Reading an antibody interface on an archaeal universal stress protein

An aspartate in a loop of the target draws neighboring arginines of an antibody into salt bridges. The target is a universal stress protein from Archaea, and the site combines acidic side chains like this one with valines, threonines and serine. The binder is an antibody Fv made of VH and VL. All structures and binding effects described here are computed, and only experiments could confirm them.

Target sequence: MYDTILLPVAPDGEGNDAIPHAESLATRYDATVHVLSVVDTAADAFRGPQAGAFAERVESAAQERVEAVAATLEAAGVEAVGSVVRGRPVEVIKRTVDDVGADLIVMPSHARSGLQRVLLGSVTEKVVRVAPVPVVTVPMADADAE

Starting design: VH: QVQLQESGPGLVKPSETLSLTCTVSGFSVSHHGLHWVRQAPGKGLEWLGVIGSSGKTFYNTPFTSRLTISVDTSKNQFSLKLSSVTAADTAVYYCARDFMNTIDHWGQGTLVTVSS VL: EIVLTQSPDFQSVTPKEKVTITCRASQSVRRKLHWYQQKPDQSPKLLIKHAKKLASGIPSRFSGSGSGTDFTLTINSLEAEDAATYYCQQNRRRPYTFGQGTKLEIK

Predicted starting complex, target first:
Amino acid sequence: MYDTILLPVAPDGEGNDAIPHAESLATRYDATVHVLSVVDTAADAFRGPQAGAFAERVESAAQERVEAVAATLEAAGVEAVGSVVRGRPVEVIKRTVDDVGADLIVMPSHARSGLQRVLLGSVTEKVVRVAPVPVVTVPMADADAE
Amino acid sequence: QVQLQESGPGLVKPSETLSLTCTVSGFSVSHHGLHWVRQAPGKGLEWLGVIGSSGKTFYNTPFTSRLTISVDTSKNQFSLKLSSVTAADTAVYYCARDFMNTIDHWGQGTLVTVSS
Amino acid sequence: EIVLTQSPDFQSVTPKEKVTITCRASQSVRRKLHWYQQKPDQSPKLLIKHAKKLASGIPSRFSGSGSGTDFTLTINSLEAEDAATYYCQQNRRRPYTFGQGTKLEIK
Repeated sequence: MYDTILLPVAPDGEGNDAIPHAESLATRYDATVHVLSVVDTAADAFRGPQAGAFAERVESAAQERVEAVAATLEAAGVEAVGSVVRGRPVEVIKRTVDDVGADLIVMPSHARSGLQRVLLGSVTEKVVRVAPVPVVTVPMADADAE
Repeated sequence: QVQLQESGPGLVKPSETLSLTCTVSGFSVSHHGLHWVRQAPGKGLEWLGVIGSSGKTFYNTPFTSRLTISVDTSKNQFSLKLSSVTAADTAVYYCARDFMNTIDHWGQGTLVTVSS
Repeated sequence: EIVLTQSPDFQSVTPKEKVTITCRASQSVRRKLHWYQQKPDQSPKLLIKHAKKLASGIPSRFSGSGSGTDFTLTINSLEAEDAATYYCQQNRRRPYTFGQGTKLEIK
């Protein structure tokens, strides 16, 4: 039985087939969904003086995304809480499971399109390997597939 | 470091509106759920309500007609207004931050006395 | 509304004793039950989140247990500084609620 479901989302993502799955599971188990977006800090040293401005823009986009996903879930009758955290994605996801008491992670196997597709795929693979709770990975259709 | 500080009049007359402001530092009011909790003298804690990062509010049932929680992102503040107060509203009022679905930091509290 | 009932309301205790405080919910809150400590004339402080997870900076003599409707806060070797009022709180269902409090005094 699941009580709290962690749903990582990309900061600038459009569409995420994991969201309907998280919604369905949360409805079935009467669970809360914690929507998490991680602002990856790995490249900050390369950006120099521009690192702060770039991170701020990405953080703002992540906040908007988290709020939109949470609103969608709330409209469907699912209690949702959102957060945006700066850090390394796998570490942040693992820490957040513990911090919110998540029982399940639901995440896409990769981003739908763009540069995020490659980065999210690597994160998902590592999360599956190290997660302390079950992970549901949702295959995403490629932008140009089918 | 995360800090919250309540401010406002310590004395409010019956039937008037109690108005408090919480000034925060170390985080943005637009990124967290923000709670108000009160404690009547010698009594327990009473949850008043929360405003989510989206701006959506949820109030405890007895206060739905009298309570307004709002955010001023330009000043990094959030506020409470409680209309039509009586002596029963005399309490210490706390503002508090929600982080990772728990209240993790509290203001110092401010006593508001409702008296003529 | 979910009512949280704590027991006991008050307890006078000796240092180094083990202290147990209970919180009973009127309906299941699963693991969405948190414990706060409030020392005299101070703000509440988070002790335990999600029934059993120790908050940052909290000594290991504090522990939480339970799920559903029955929860326990344990102080394993009471220190003089633990004299305070303890509250449970649920956020499973709005409106969020607190227990009535348990006051601990040191003999």

Residues are numbered sequentially along each chain, not by an antibody scheme. At the start, VL supplies the charged contacts, with R92 and R93 meeting that aspartate, target D30. VH M100 and N101 rest against a less polar stretch that includes target V81 and V100. Each variant is made from the best design so far and compared with it.

What does VH M100F do to binding? The methionine, in CDR-H3, lies against target S83, T96, D99 and V100.

Prediction: The mutation is expected to reduce affinity, so methionine stays. The variant cannot be placed reliably on the target, which leaves its contacts unknown. A rigid ring may fit this spot less well than a flexible chain.

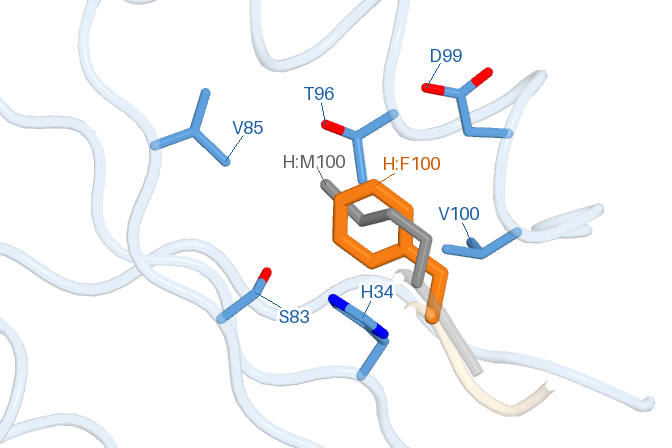
VH M100F is shown with the old side chain in gray, the new one in orange and target residues, including S83, T96 and V100, in blue. Dashes in these pictures mark polar contacts in a single prediction; a bond that most other predictions lack is treated as absent in the text.

How do VH N101M and VL R93Y fare together? The asparagine, in CDR-H3, touches target V81, and the arginine, in CDR-L3, pairs with target D30.

Prediction: Predicted binding is weaker, and neither mutation is kept. The modelled complex is uncertain. Tyrosine cannot form the salt bridge, which is a plausible cost, but the two effects cannot be separated.

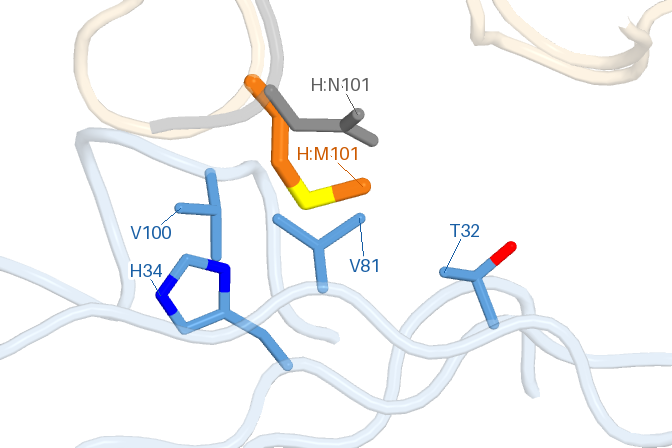
VH N101M appears with target T32, H34, V81 and V100.

What about VL R93W alone? This puts a large aromatic side chain in place of the arginine that pairs with target D30.

Prediction: Tryptophan is computed to be unfavorable, and arginine remains. No dependable structure emerges, but the likely lesson is that bulk cannot replace a positive charge beside this aspartate.

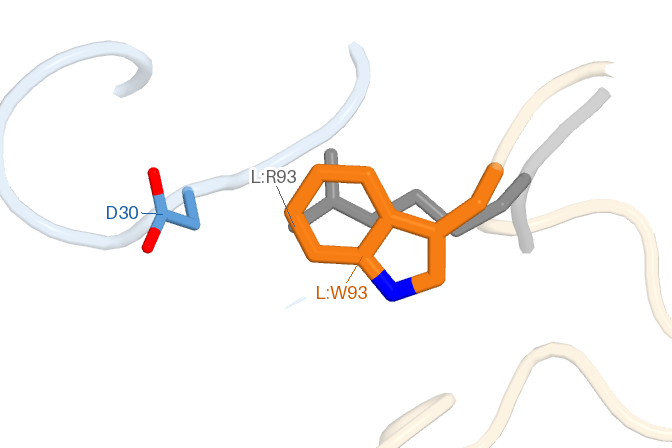
VL R93W is drawn beside target D30.

What happens when VH S53I accompanies VH M100F? The serine, in CDR-H2, only grazes target Q63 and E67, while the methionine contacts target S83, T96, D99 and V100.

Prediction: The pair is predicted to be harmful and is set aside. Its binding geometry is unresolved. Phenylalanine was unfavorable alone and could account for the result, so little can be said about isoleucine.

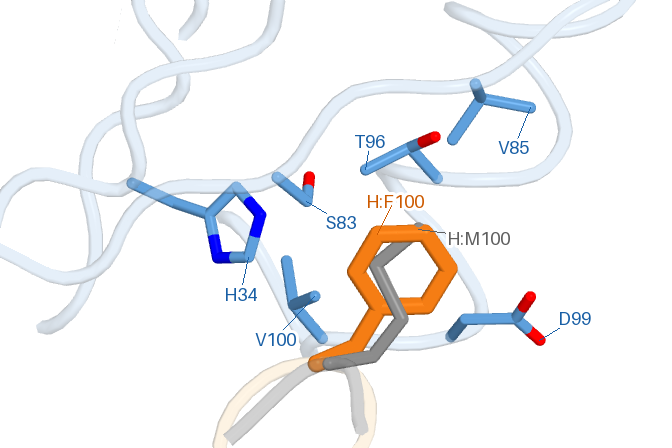
VH M100F is shown among target H34, S83, V85, T96, D99 and V100.

Does VH S54N make a difference? This CDR-H2 serine sits at the edge of the site, just brushing target E67 on a helix.

Prediction: The mutation is predicted to be harmless but brings no gain, and serine stays. Asparagine makes the same faint contact, which suggests that little depends on it. Elsewhere, VL Y96 loses its hydrogen bond to target E79.

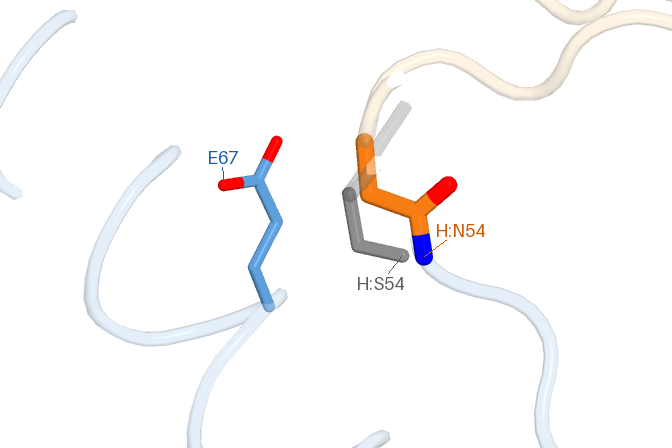
VH S54N is drawn next to target E67.

How does the framework mutation VL K49H affect binding? The lysine makes only marginal contact with target D99.

Prediction: Histidine is expected to reduce affinity and is not kept. Its contacts cannot be assigned with confidence. Charges attract without close packing, so a mostly neutral histidine may give up a useful pull toward the aspartate.

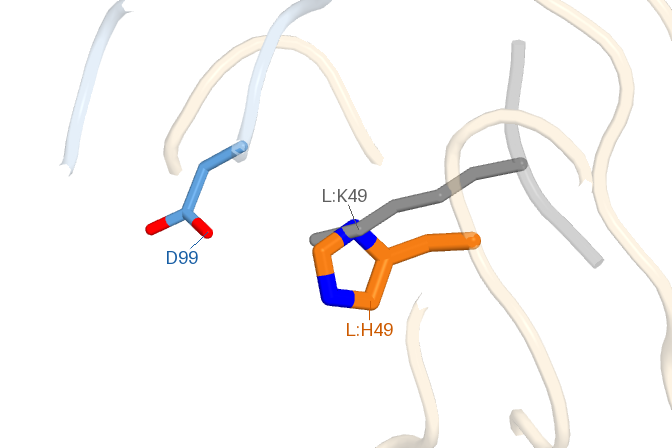
VL K49H appears with target D99.

What follows from VH H31L? The histidine, in CDR-H1, leans on Q63 in a target helix.

Prediction: Predicted binding is weaker, so histidine stays. The variant has no trustworthy placement. Perhaps a branched, nonpolar side chain suits this polar helix face less well than a flat ring with polar atoms.

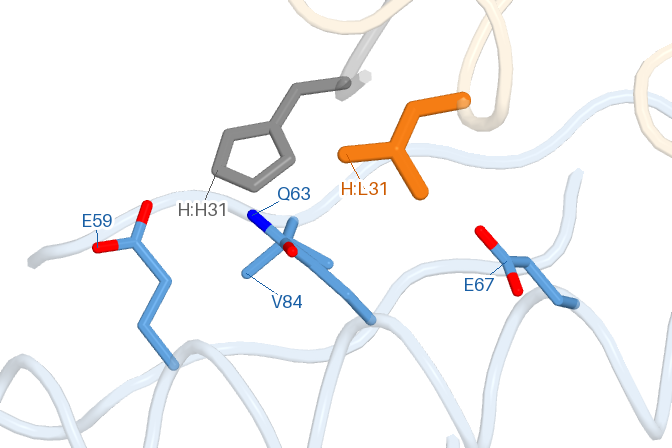
VH H31L is shown with target E59, Q63, E67 and V84.

What is the effect of VL K32R with VL R93H? The lysine, in CDR-L1, lies against target D3 and hydrogen bonds to target T4 and T32. The arginine forms a salt bridge with target D30.

Prediction: This combination is computed to be unfavorable and is dropped. The structure is too uncertain to read. Removing the charge at VL 93 may contribute, and a bulkier group at VL 32 might fit poorly between the threonines, but neither mutation is isolated here.

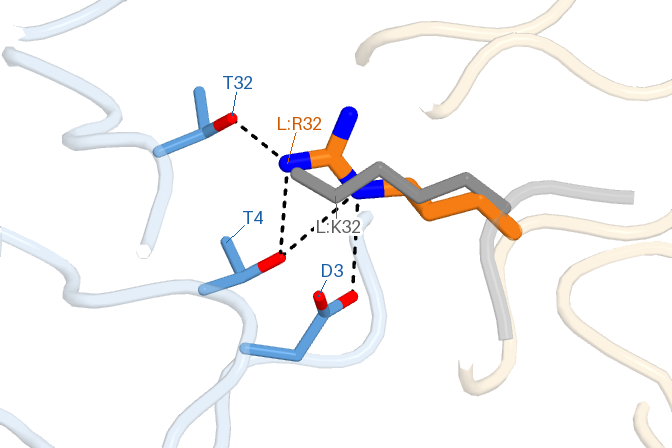
VL K32R is drawn with target D3, T4 and T32.

How does VL H50V fare? The histidine, in CDR-L2, hydrogen bonds to the backbone of target D99 and rests on target V100 and G101.

Prediction: Valine is expected to enhance affinity, and this variant becomes the best design so far. The new side chain contacts only target V100, while VL K53 gains packing against target D99. A compact nonpolar group probably suits the target valine and lets the loop settle, outweighing the lost hydrogen bond.

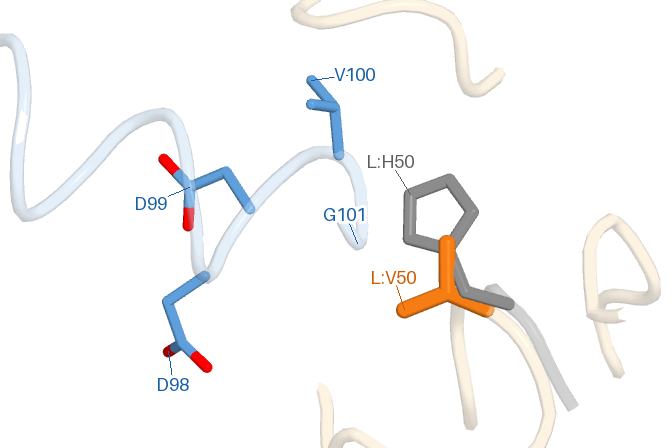
VL H50V appears alongside target D98, D99, V100 and G101.

What do VH M100D and VL R31K do together? The methionine now lies against target T96 and V100, and the arginine, in CDR-L1, pairs with target D103.

Prediction: Predicted binding is much weaker, and both mutations are discarded. No reliable arrangement is found. Lysine preserves the positive charge, whereas aspartate brings a negative one to a partly nonpolar patch bordered by acids. That makes aspartate the likelier cause, though it is not tested alone.

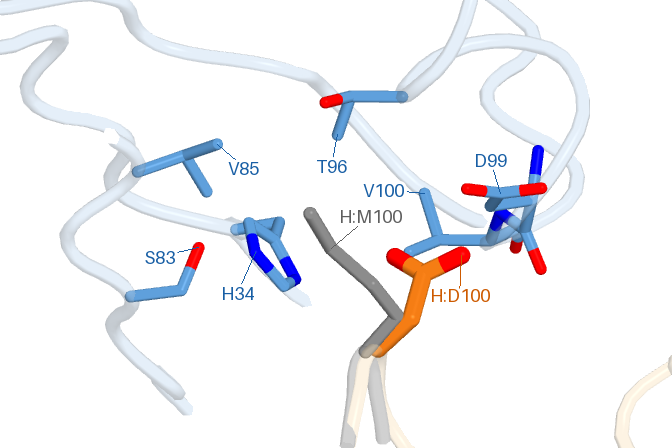
VH M100D, laid onto the earlier design's pose, is shown with target residues including S83, T96, D99 and V100.

What does VH H31N change? In the best design so far, this histidine contacts target E59 and Q63.

Prediction: The mutation is predicted to be very harmful, and histidine is retained. The new contacts are uncertain. Asparagine is polar but, like leucine, lacks a ring, so a broad, flat surface may be what matters here.

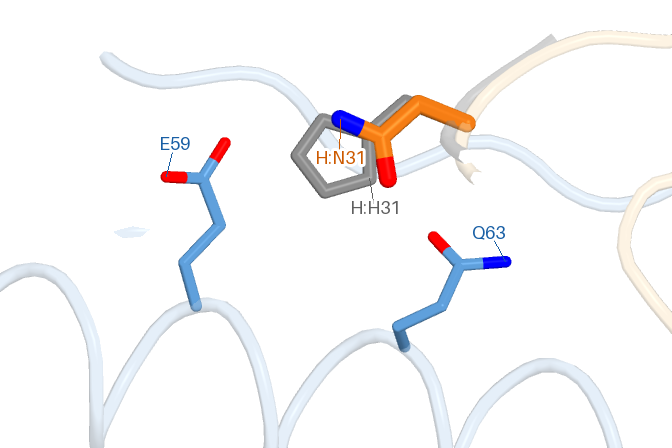
VH H31N is drawn near target E59 and Q63.

What happens with VH G52R? This CDR-H2 glycine has no consistent contact with the target.

Prediction: Predicted binding is stronger, and the mutation is carried forward with VL H50V. Arginine forms a salt bridge with target E79 and lies along target V81. Its length likely lets it cross a gap and bring a positive charge to an acidic loop.

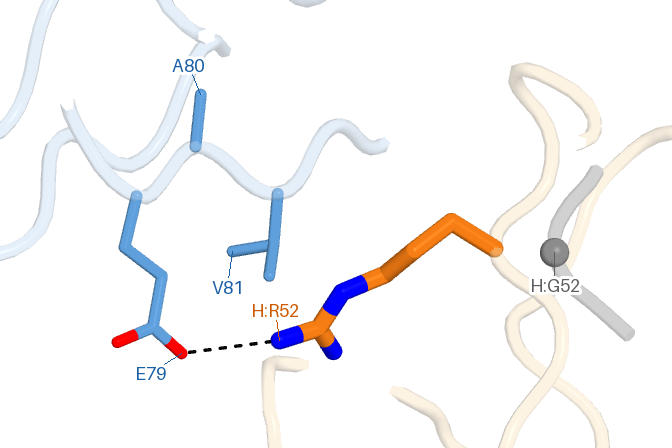
VH G52R is shown with target E79, A80 and V81.

How does the design respond to VL R30L? This CDR-L1 arginine currently hydrogen bonds to the backbone of target M1 and Y2, rests on target D3 and pairs with target D103.

Prediction: Leucine is computed to be unfavorable, so arginine stays. Only the packing against target D3 survives at this position. VL K32 also loses hydrogen bonds to target T4 and the D3 backbone, and VL R92 loses a salt bridge to target D3. The arginine appears to support a wider polar network around the target's N terminus.

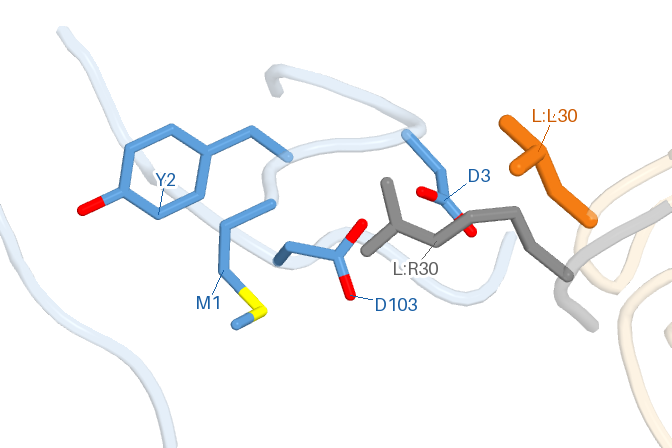
VL R30L appears with target M1, Y2, D3 and D103.

What comes of combining VH N101L and VL R94H? The asparagine touches target V81, and the arginine, in CDR-L3, now pairs with target E79.

Prediction: The pair is predicted to be helpful, and both mutations join the best design so far. Leucine lies against target H34 as well as V81, histidine only skims target E79, and VL K53 no longer rests on target D99. Better nonpolar coverage of the strands may outweigh the lost salt bridge, especially with VH R52 also near that glutamate. Neither mutation can be credited alone.

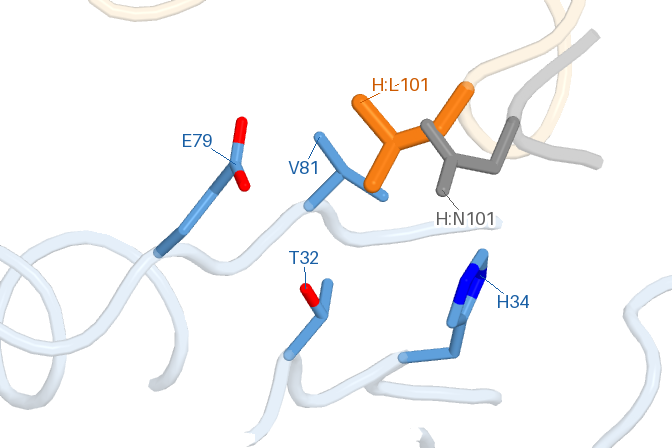
VH N101L is drawn among target T32, H34, E79 and V81.

Does VH F99Y alter binding? The phenylalanine, in CDR-H3, makes glancing contact with target S83 and V85.

Prediction: Predicted binding is about the same, and phenylalanine is kept. Tyrosine touches the same residues just as lightly, while VL K32 gains packing against target T32. The added hydroxyl seems to find no partner.

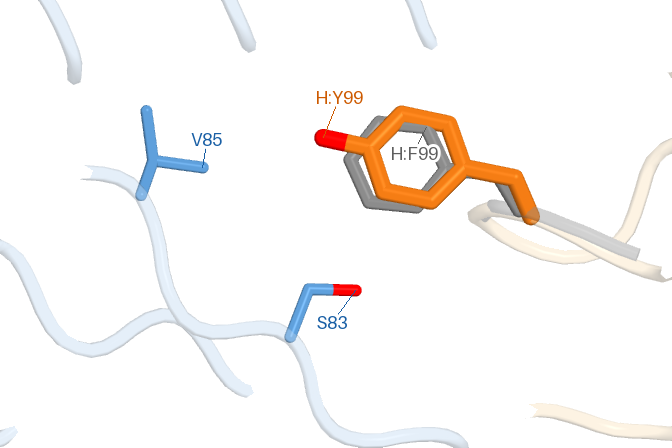
VH F99Y is shown beside target S83 and V85.

What is the effect of VH H31Y? The histidine now rests against target Q63.

Prediction: Tyrosine is computed to be neutral and is not adopted. It keeps the contact with target Q63 and also reaches target E67. Set beside leucine and asparagine, this result suggests that the position prefers an aromatic ring.

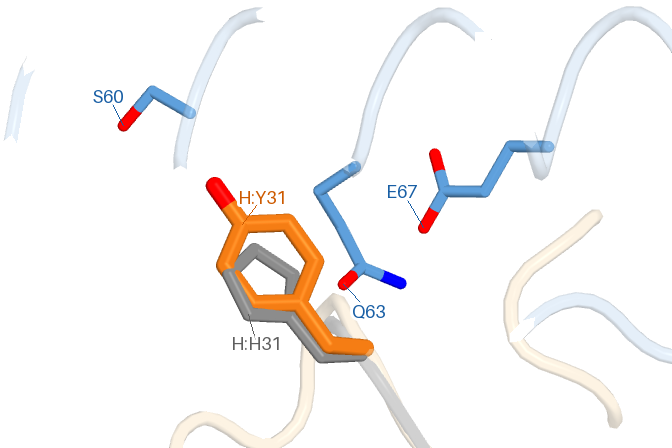
VH H31Y appears with target S60, Q63 and E67.

How does VH S54W fare? In the best design so far, the serine just reaches target E74.

Prediction: Affinity is expected to be essentially unchanged, so serine remains. Tryptophan spreads over target E67, A70, A71 and E74, and new hydrogen bonds join VH S53 to target E67 and VL H94 to target E79. However, VL K32 trades its hydrogen bond to target T32 for packing, and VL R92 loses its salt bridge to target D3. The gains and losses may cancel.

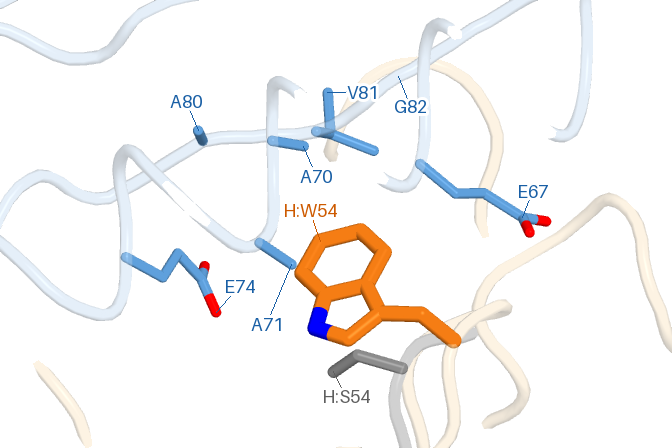
VH S54W is drawn with target residues including E67, A70, A71 and E74.

The best design overall carries VH G52R, VH N101L, VL H50V and VL R94H. Its predicted binding is much stronger than that of the start, and its interface is modelled with confidence.

Final design: VH: QVQLQESGPGLVKPSETLSLTCTVSGFSVSHHGLHWVRQAPGKGLEWLGVIRSSGKTFYNTPFTSRLTISVDTSKNQFSLKLSSVTAADTAVYYCARDFMLTIDHWGQGTLVTVSS VL: EIVLTQSPDFQSVTPKEKVTITCRASQSVRRKLHWYQQKPDQSPKLLIKVAKKLASGIPSRFSGSGSGTDFTLTINSLEAEDAATYYCQQNRRHPYTFGQGTKLEIK

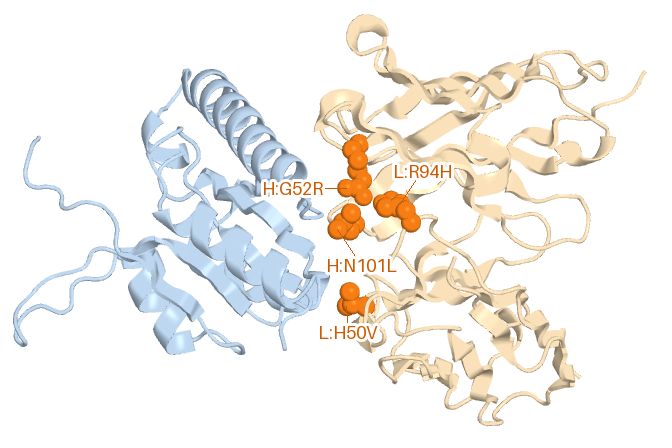
The whole final complex is shown with the target in pale blue, the binder in pale orange and the side chains that differ from the start as orange spheres.

Against this target, the predictions favor positive side chains facing the acidic residues: VL R30 and K32 at target D3, VL R92 at target D3 and D30, VL R93 at target D30, VL K49 and K53 at target D99 and D98 respectively, and VH R52 at target E74 and E79. Hydrogen bonds from VL K32 to target T4 and T32, and from VL Y96 to target E79, add to this polar network.

On the less polar surface, they favor aliphatic side chains: a flexible methionine at VH 100 against target S83, T96 and V100, a small valine at VL 50 against target V100, and leucine at VH 101 over target H34 and V81, the leucine tested only together with VL R94H. VH 31 does best with a ring, either histidine or tyrosine, against target Q63.

The predictions argue against removing the positive charge at VL 30, 49 or 93, putting leucine or asparagine at VH 31, and placing phenylalanine or, probably, an acid at VH 100. Larger side chains at VH 54 and tyrosine at VH 99 are tolerated but bring no predicted gain in affinity.